Student: The target is a pyrin domain-containing protein from Dissostichus.

Target sequence: MATLKKILFRTLEHLGKEDFEEFKWHLQQKVLGFEGIPKSRLEDACRTQTVDHMFLNYCINTIKVTRNVLKEMNQNLLEEKLSKIPSEPTGWTMVESREGQLAASSGQLAELHPLSN

Starting binder: SILAALDEIEELLDYLIALEEKGEVSEADEQAFIQAEVDVLAMIDFLKKNPKAARLSKKEVYSMLDALLKSGLKSPREFKRNVKAKKAIIKANQ

Predicted complex (target, then binder):
């Protein structure tokens, strides 16, 4: 995660003070169906701390959420730069979970199904 | 099981550590490194969505996975150390 963390930190460095506060405000909202980060964790967070909170809250979806927020803020150059970063798992990794679903590579399995056994 | 998933994470971490130790990093190596980091996040996300594989409460699984992710934000070596520690705890509770 250290490489992805550096990429996100560099992205947030391009946001001025007011844009960074707006970015944090968007993270408090529901984004792409994912619950927001509590205000208490973000209101005094610097860019480094904010990136850490994003990975803890969004996990695999961190880049997707970041791109969505940047697009909502009309930060289209930053959003485009992130679009070039891999954000989807390798299909073979999902397929190798043979007791899982064969459709895992299509994304329908992982994000909609808490397995209850 | 959660132990099986942690074993797979550890294998990905060994790959990441080997890439770091390589020294000279090509563009292809950097992309492979990023992809491996994404795959680790996907496995953590899968475990968060499927916590029943442990004899732990849902909250305890989430807390464990968050602690693992925090160590991974520092370095692959810290992450691997923490994975081994969590595996030992889980085995002791079985």
């Amino acid at each position: 995660m250290a490489t992805l963390k550096k990429i996100l930190f560099r992205t947030l460095e391009h946001l001025g003070k007011e844009d960074f506060e707006e970015f944090k405000w968007h993270l408090q909202q529901k984004v792409l169906g994912f619950e927001g980060i509590p205000k208490s964790r973000l209101e005094d967070a610097c860019r480094t701390q904010t990136v850490d909170h994003m990975f803890l809250n969004y996990c695999i979806n961190t880049i997707k959420v970041t791109r969505n927020v940047l697009k909502e803020m009309n930060q289209n150059l930053l959003e485009e730069k992130l679009s070039k970063i891999p954000s989807e798992p390798t299909g073979w990794t999902m397929v190798e979970s043979r007791e899982g679903q064969l459709a895992a590579s299509s994304g329908q399995l992982a994000e909609l199904h808490p397995l209850s056994n | 099981s959660i132990l099986a998933a942690l074993d797979e994470i550890e294998e990905l971490l060994d790959y990441l550590i080997a890439l770091e130790e390589k020294g000279e990093v090509s563009e292809a190596d950097e992309q492979a490194f990023i992809q491996a980091e994404v795959d680790v996040l996907a496995m953590i996300d899968f475990l968060k969505k499927n916590p029943k594989a442990a004899r732990l409460s849902k909250k305890e699984v989430y807390s464990m996975l968050d602690a693992l992710l925090k160590s991974g934000l520092k370095s692959p070596r810290e992450f691997k150390r923490n994975v081994k520690a969590k595996k030992a705890i889980i085995k002791a509770n079985q």

Tutor: Every structure and outcome here is a model's prediction, with nothing measured.

Student: What do the binder substitutions G72Y and F79I do?

Tutor: The model rates binding less likely. Phe79 in helix 4 rests against the target's Met1, which Gly72 in helix 3 grazes. Neither replacement keeps a steady contact, and the shifted binder loses other packing around Met1.

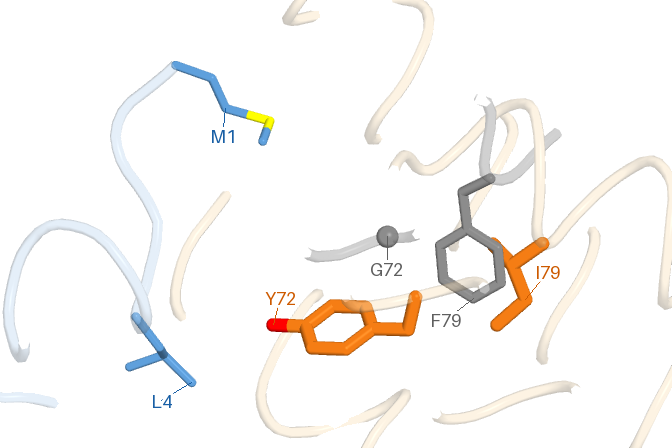
G72Y and F79I near target Met1 and Leu4, with old side chains gray, new ones orange and target residues blue. Only one of the repeated predictions is pictured each time, with dashes for its possible hydrogen bonds; the text follows the consensus of the predictions, so the two can differ.

Student: Back on the starting baseline, what about Q31M, L41K, K48E and F79V?

Tutor: Binding becomes far less likely, with no reliable placement. Leu41 in helix 2 normally sits among the target's Met1, Phe55, Cys59 and Ile60. A charge probably suits that greasy patch poorly, though the other substitutions may contribute.

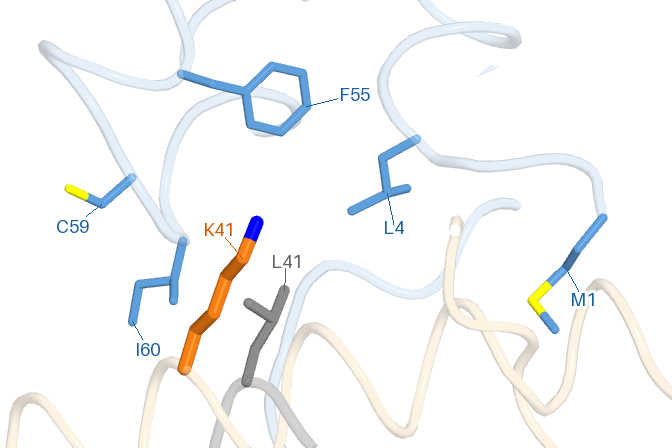
L41K beside target Phe55, Cys59 and Ile60.

Student: And F33W, I34L, D45P and L73R?

Tutor: This variant is less likely to bind. The binder's Trp33 and Leu34 reach more of the target, but Arg73 keeps only target Lys5, losing Met1, Asp52 and Phe55. Proline may also distort helix 2.

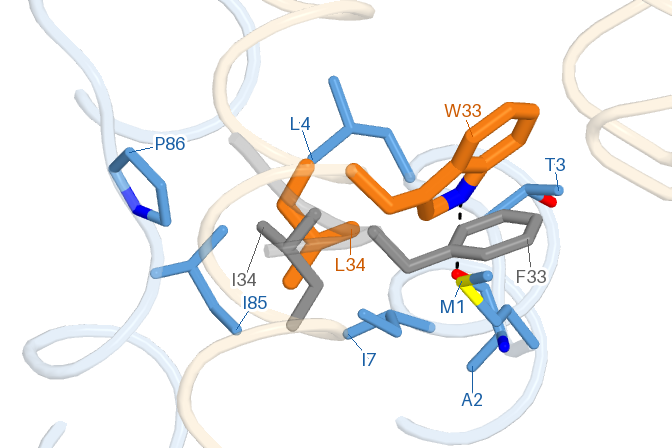
I34L and F33W near target Met1, Thr3, Ile7 and Pro86.

Student: How do I34E, A42D and K70F fare?

Tutor: The predicted chance of binding is about the same, so the baseline stays. Despite their charges, the binder's Glu34 still meets target Ile7 and Pro86, and its Asp42 still meets Ile60 and Pro89. Phe70 in helix 3 only skims target Leu56.

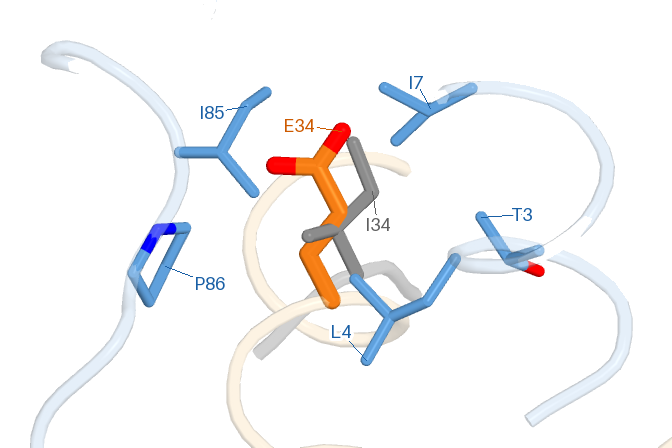
I34E near target Ile7 and Pro86, with the old binder overlaid on the new pose.

Student: What about V38R with N50E?

Tutor: The pair makes binding less likely. In helix 2, Arg38 hydrogen-bonds to the backbone of target Pro86 and Ser87, but gives up valine's contact with Glu88 as the binder shifts. Binder loop position 50 makes no steady contact either way. Extra hydrogen bonds need not improve a design.

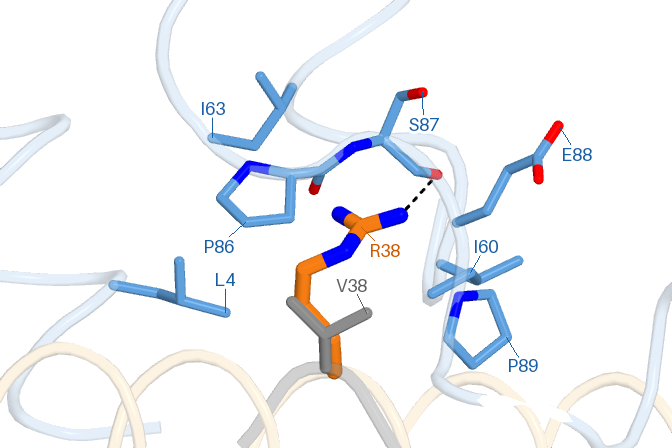
V38R beside target Ile60, Pro86, Ser87 and Glu88.

Student: What happens with Q31M, F33V and E37R?

Tutor: The model finds binding far less likely and cannot settle on a pose. The binder's Glu37 had hydrogen-bonded to the target backbone from Met1 to Leu4. Glutamate suits the exposed amides at a helix's start, whereas arginine probably does not, though its effect isn't isolated.

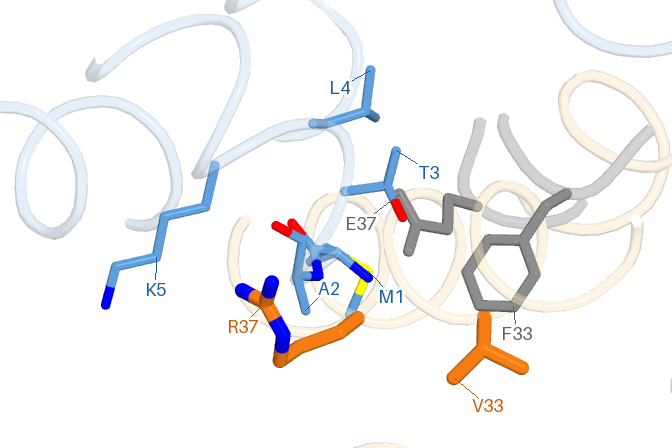
E37R and F33V near target Met1 through Lys5, with the variant overlaid on the earlier pose.

Student: And E37S, I44L and L69W?

Tutor: This variant is more likely to bind and becomes the baseline. It docks differently, with binder positions 37 and 44 losing their steady contacts. In helix 3, Leu69 had touched target Met1 and Leu56; tryptophan instead lies against Leu4, Lys5, Val51 and Phe55, hydrogen-bonding to Asp52 and, through its backbone, Lys5. Those contacts may outweigh the losses.

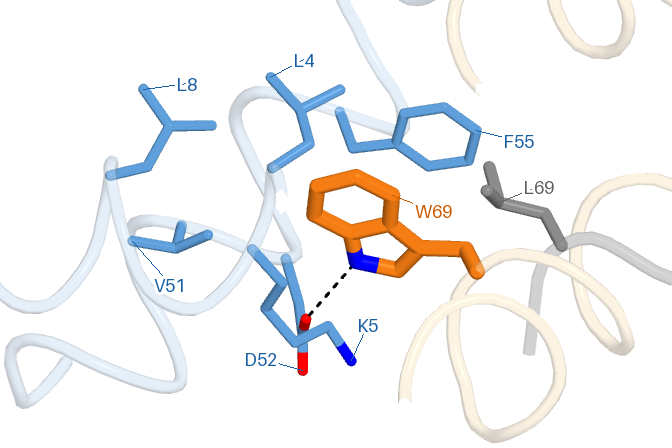
L69W near target Lys5, Asp52 and Phe55, with the old binder overlaid on the new pose.

Student: From there, what do Q35H, D39Y, L65T and L73N do?

Tutor: They make binding far less likely. In helix 2, Gln35 hydrogen-bonds to the backbone of target Glu88, and Asp39 to Thr90. Their aromatic replacements reach target Trp92 but lose those bonds, which probably hold this loop against the binder.

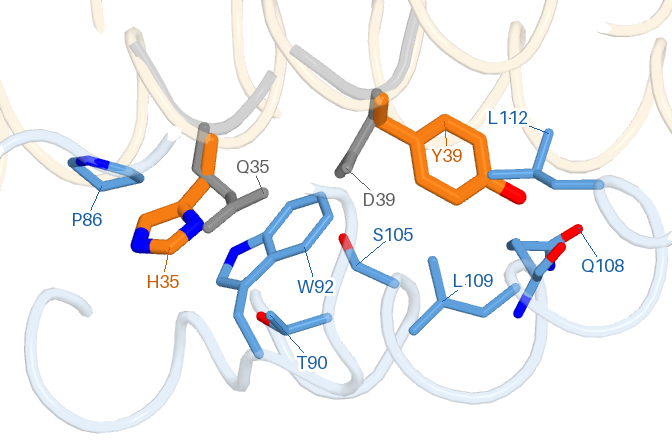
D39Y and Q35H near target Pro86, Thr90 and Trp92, with the old binder overlaid on the new pose.

Student: How about V25H, E30I and A32H?

Tutor: Binding is far less likely, and the placement is uncertain. The binder's loop residue Val25 had touched target Met1, while its Glu30 bonded to the backbone of Ala2. Isoleucine's side chain cannot make that bond, which may be part of the cost.

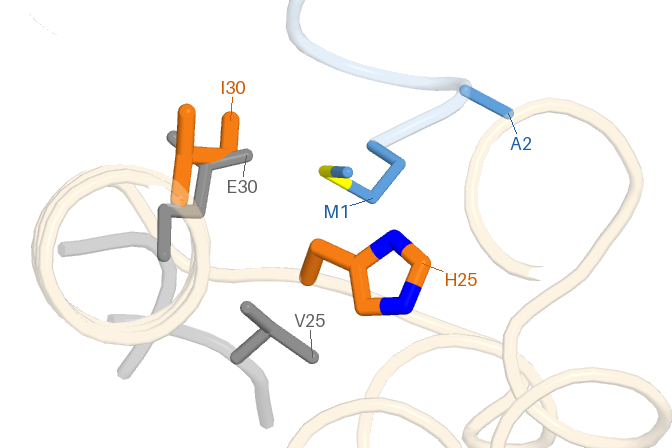
E30I and V25H beside target Met1 and Ala2.

Student: What comes of E20M and Q35V?

Tutor: This variant is also far less likely to bind, with no dependable pose. Glu20 in helix 1 only brushed target Met1, so suspicion falls more on binder position 35, where valine cannot reproduce glutamine's bond to target Glu88.

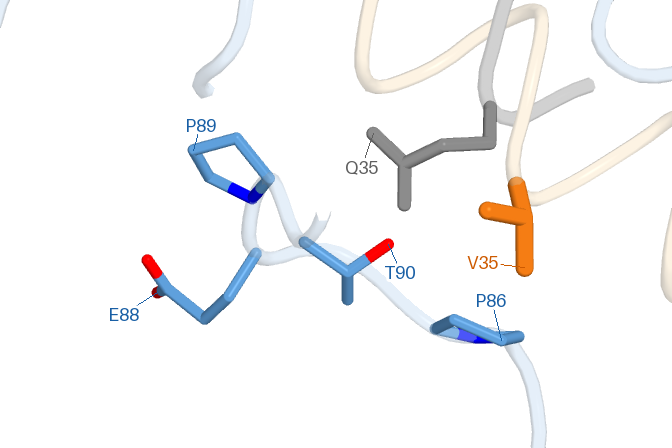
Q35V near target Pro86, Glu88 and Thr90.

Student: And I34M with D39N?

Tutor: By the model, binding is far less likely. Local contacts don't explain it: the binder's Met34 keeps the same partners, and its Asn39 still bonds to target Thr90. The pose does shift, costing contacts elsewhere with target Ala2, Val51 and Ser87.

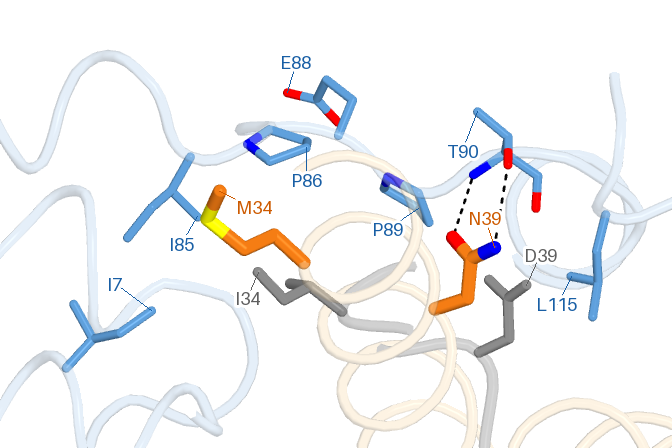
I34M and D39N near target Ile7, Pro86 and Thr90.

Student: What about E8L, I9M and A36I?

Tutor: These leave the binder less likely to bind. None of these positions, in helices 1 and 2, steadily touched the target, and now Leu8 merely grazes target Val95. The pose shifts, but the contacts offer no clear cause.

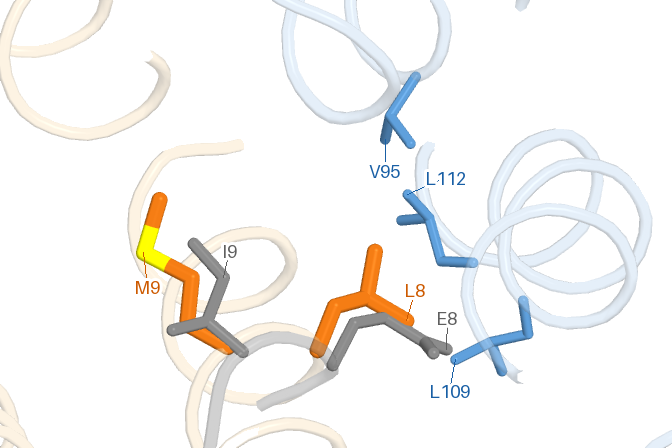
E8L and I9M with target Val95, Leu109 and Leu112, the old binder overlaid on the new pose.

Student: How do A42G and W69V do?

Tutor: Binding becomes far more likely, making this the baseline. The binder's Val69 keeps the backbone bond to target Lys5 and fits against Asp52, Phe55 and Leu56. Its Gly42 gives up alanine's contacts with target Pro89 and Met94, while its Val38 and Leu41 gain Ile60. Smaller side chains may let both helices settle closer.

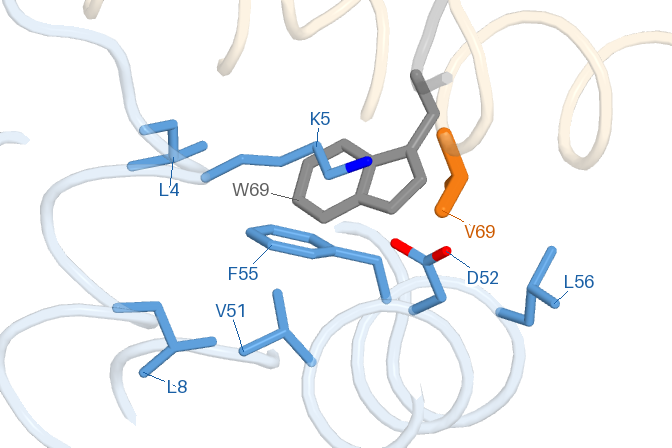
W69V beside target Lys5, Asp52, Phe55 and Leu56.

Student: What follows from I2F, I34L, S37E and K74G?

Tutor: The model rates binding more likely, and all four are carried forward. The binder's Leu34 adds target Thr3, Leu4 and Ile85 to isoleucine's partners, and its restored Glu37 bonds to the Leu4 backbone. Binder position 2 loses target Trp92, and 74 remains peripheral. Leu34 also appeared in a poorer variant, so it guarantees nothing alone.

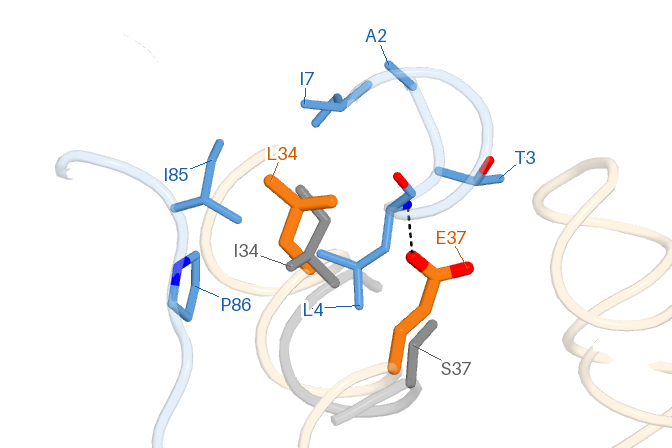
I34L and S37E near target Thr3, Leu4, Ile7 and Ile85.

Student: And E20K, E30D, E37Q and D45A?

Tutor: Binding is about as likely as before, so the baseline holds. The binder's Gln37 preserves the bond to target Leu4, suggesting that charge is dispensable there. Its Lys20 still touches target Met1 without the hydrogen bond, and its Ala45 keeps Ile60 but loses Cys59.

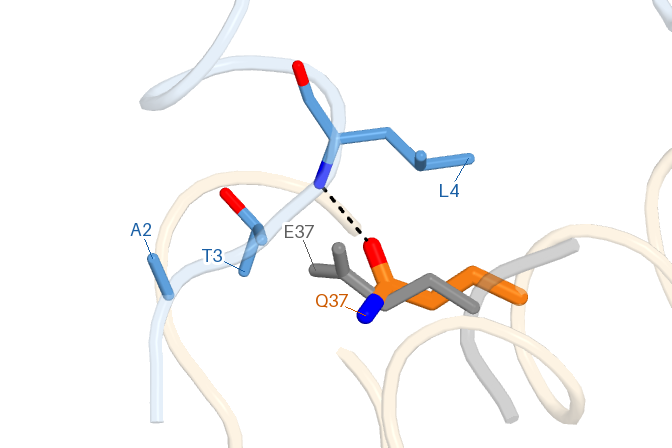
E37Q beside target Ala2, Thr3 and Leu4.

Student: What about L34F, V38F, G42W and L73M?

Tutor: The likelihood of binding hardly moves, and none is kept. Binder positions 34, 38 and 73 retain most or all of their partners, while Trp42 reaches target Ile60, Pro89, Thr93 and Ser97. The bulk seems tolerated, so smallness at 42 is apparently not essential.

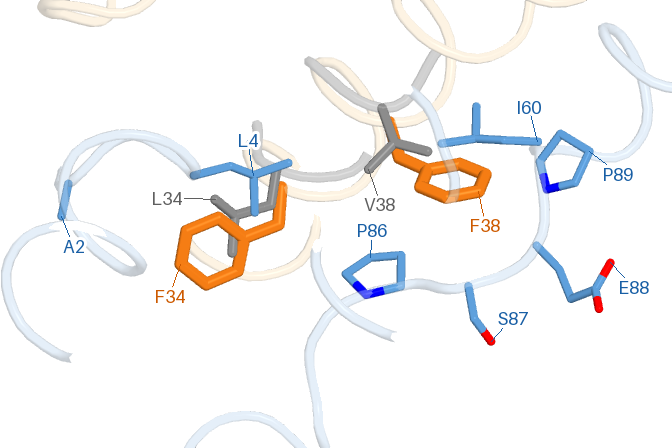
V38F and L34F near target Leu4, Ile60 and Pro86 through Pro89.

Student: Which design comes out best overall?

Tutor: The one carrying I2F, I34L, A42G, I44L, L69V and K74G. It is far more likely to bind than the start, with a confidently predicted interface.

Its sequence: SFLAALDEIEELLDYLIALEEKGEVSEADEQAFLQAEVDVLGMLDFLKKNPKAARLSKKEVYSMLDALVKSGLGSPREFKRNVKAKKAIIKANQ

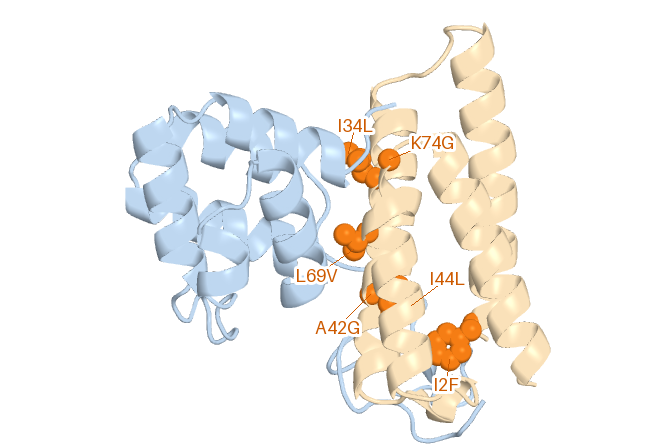
The final complex, with the target pale blue, the binder pale orange and side chains differing from the start as orange spheres.

Student: What does this target want from a binder?

Tutor: The predictions favor a hydrophobic face on helices 2 and 3: Leu34 against target Leu4, Ile7 and Pro86; Val38 against target Ile60 and the Pro86 to Pro89 loop; and Leu41, Val69 and Leu73 around target Phe55. Valine at 69 accompanies the best results, while 34, 38 and 42 can accommodate aromatic rings.

They also favor polar binder side chains that bond to exposed target backbone: Gln35 to Glu88, Asp39 to Thr90, and glutamate or glutamine at 37 to Leu4. The binder's Leu16, Val25 and Phe33 help surround target Met1.

They disfavor variants that replace binder Gln35 or Asp39, put positive charges at 37, 38, 41 or 73, place proline within helix 2, or strip packing from target Met1. Because substitutions come in groups, each of these preferences is an inference.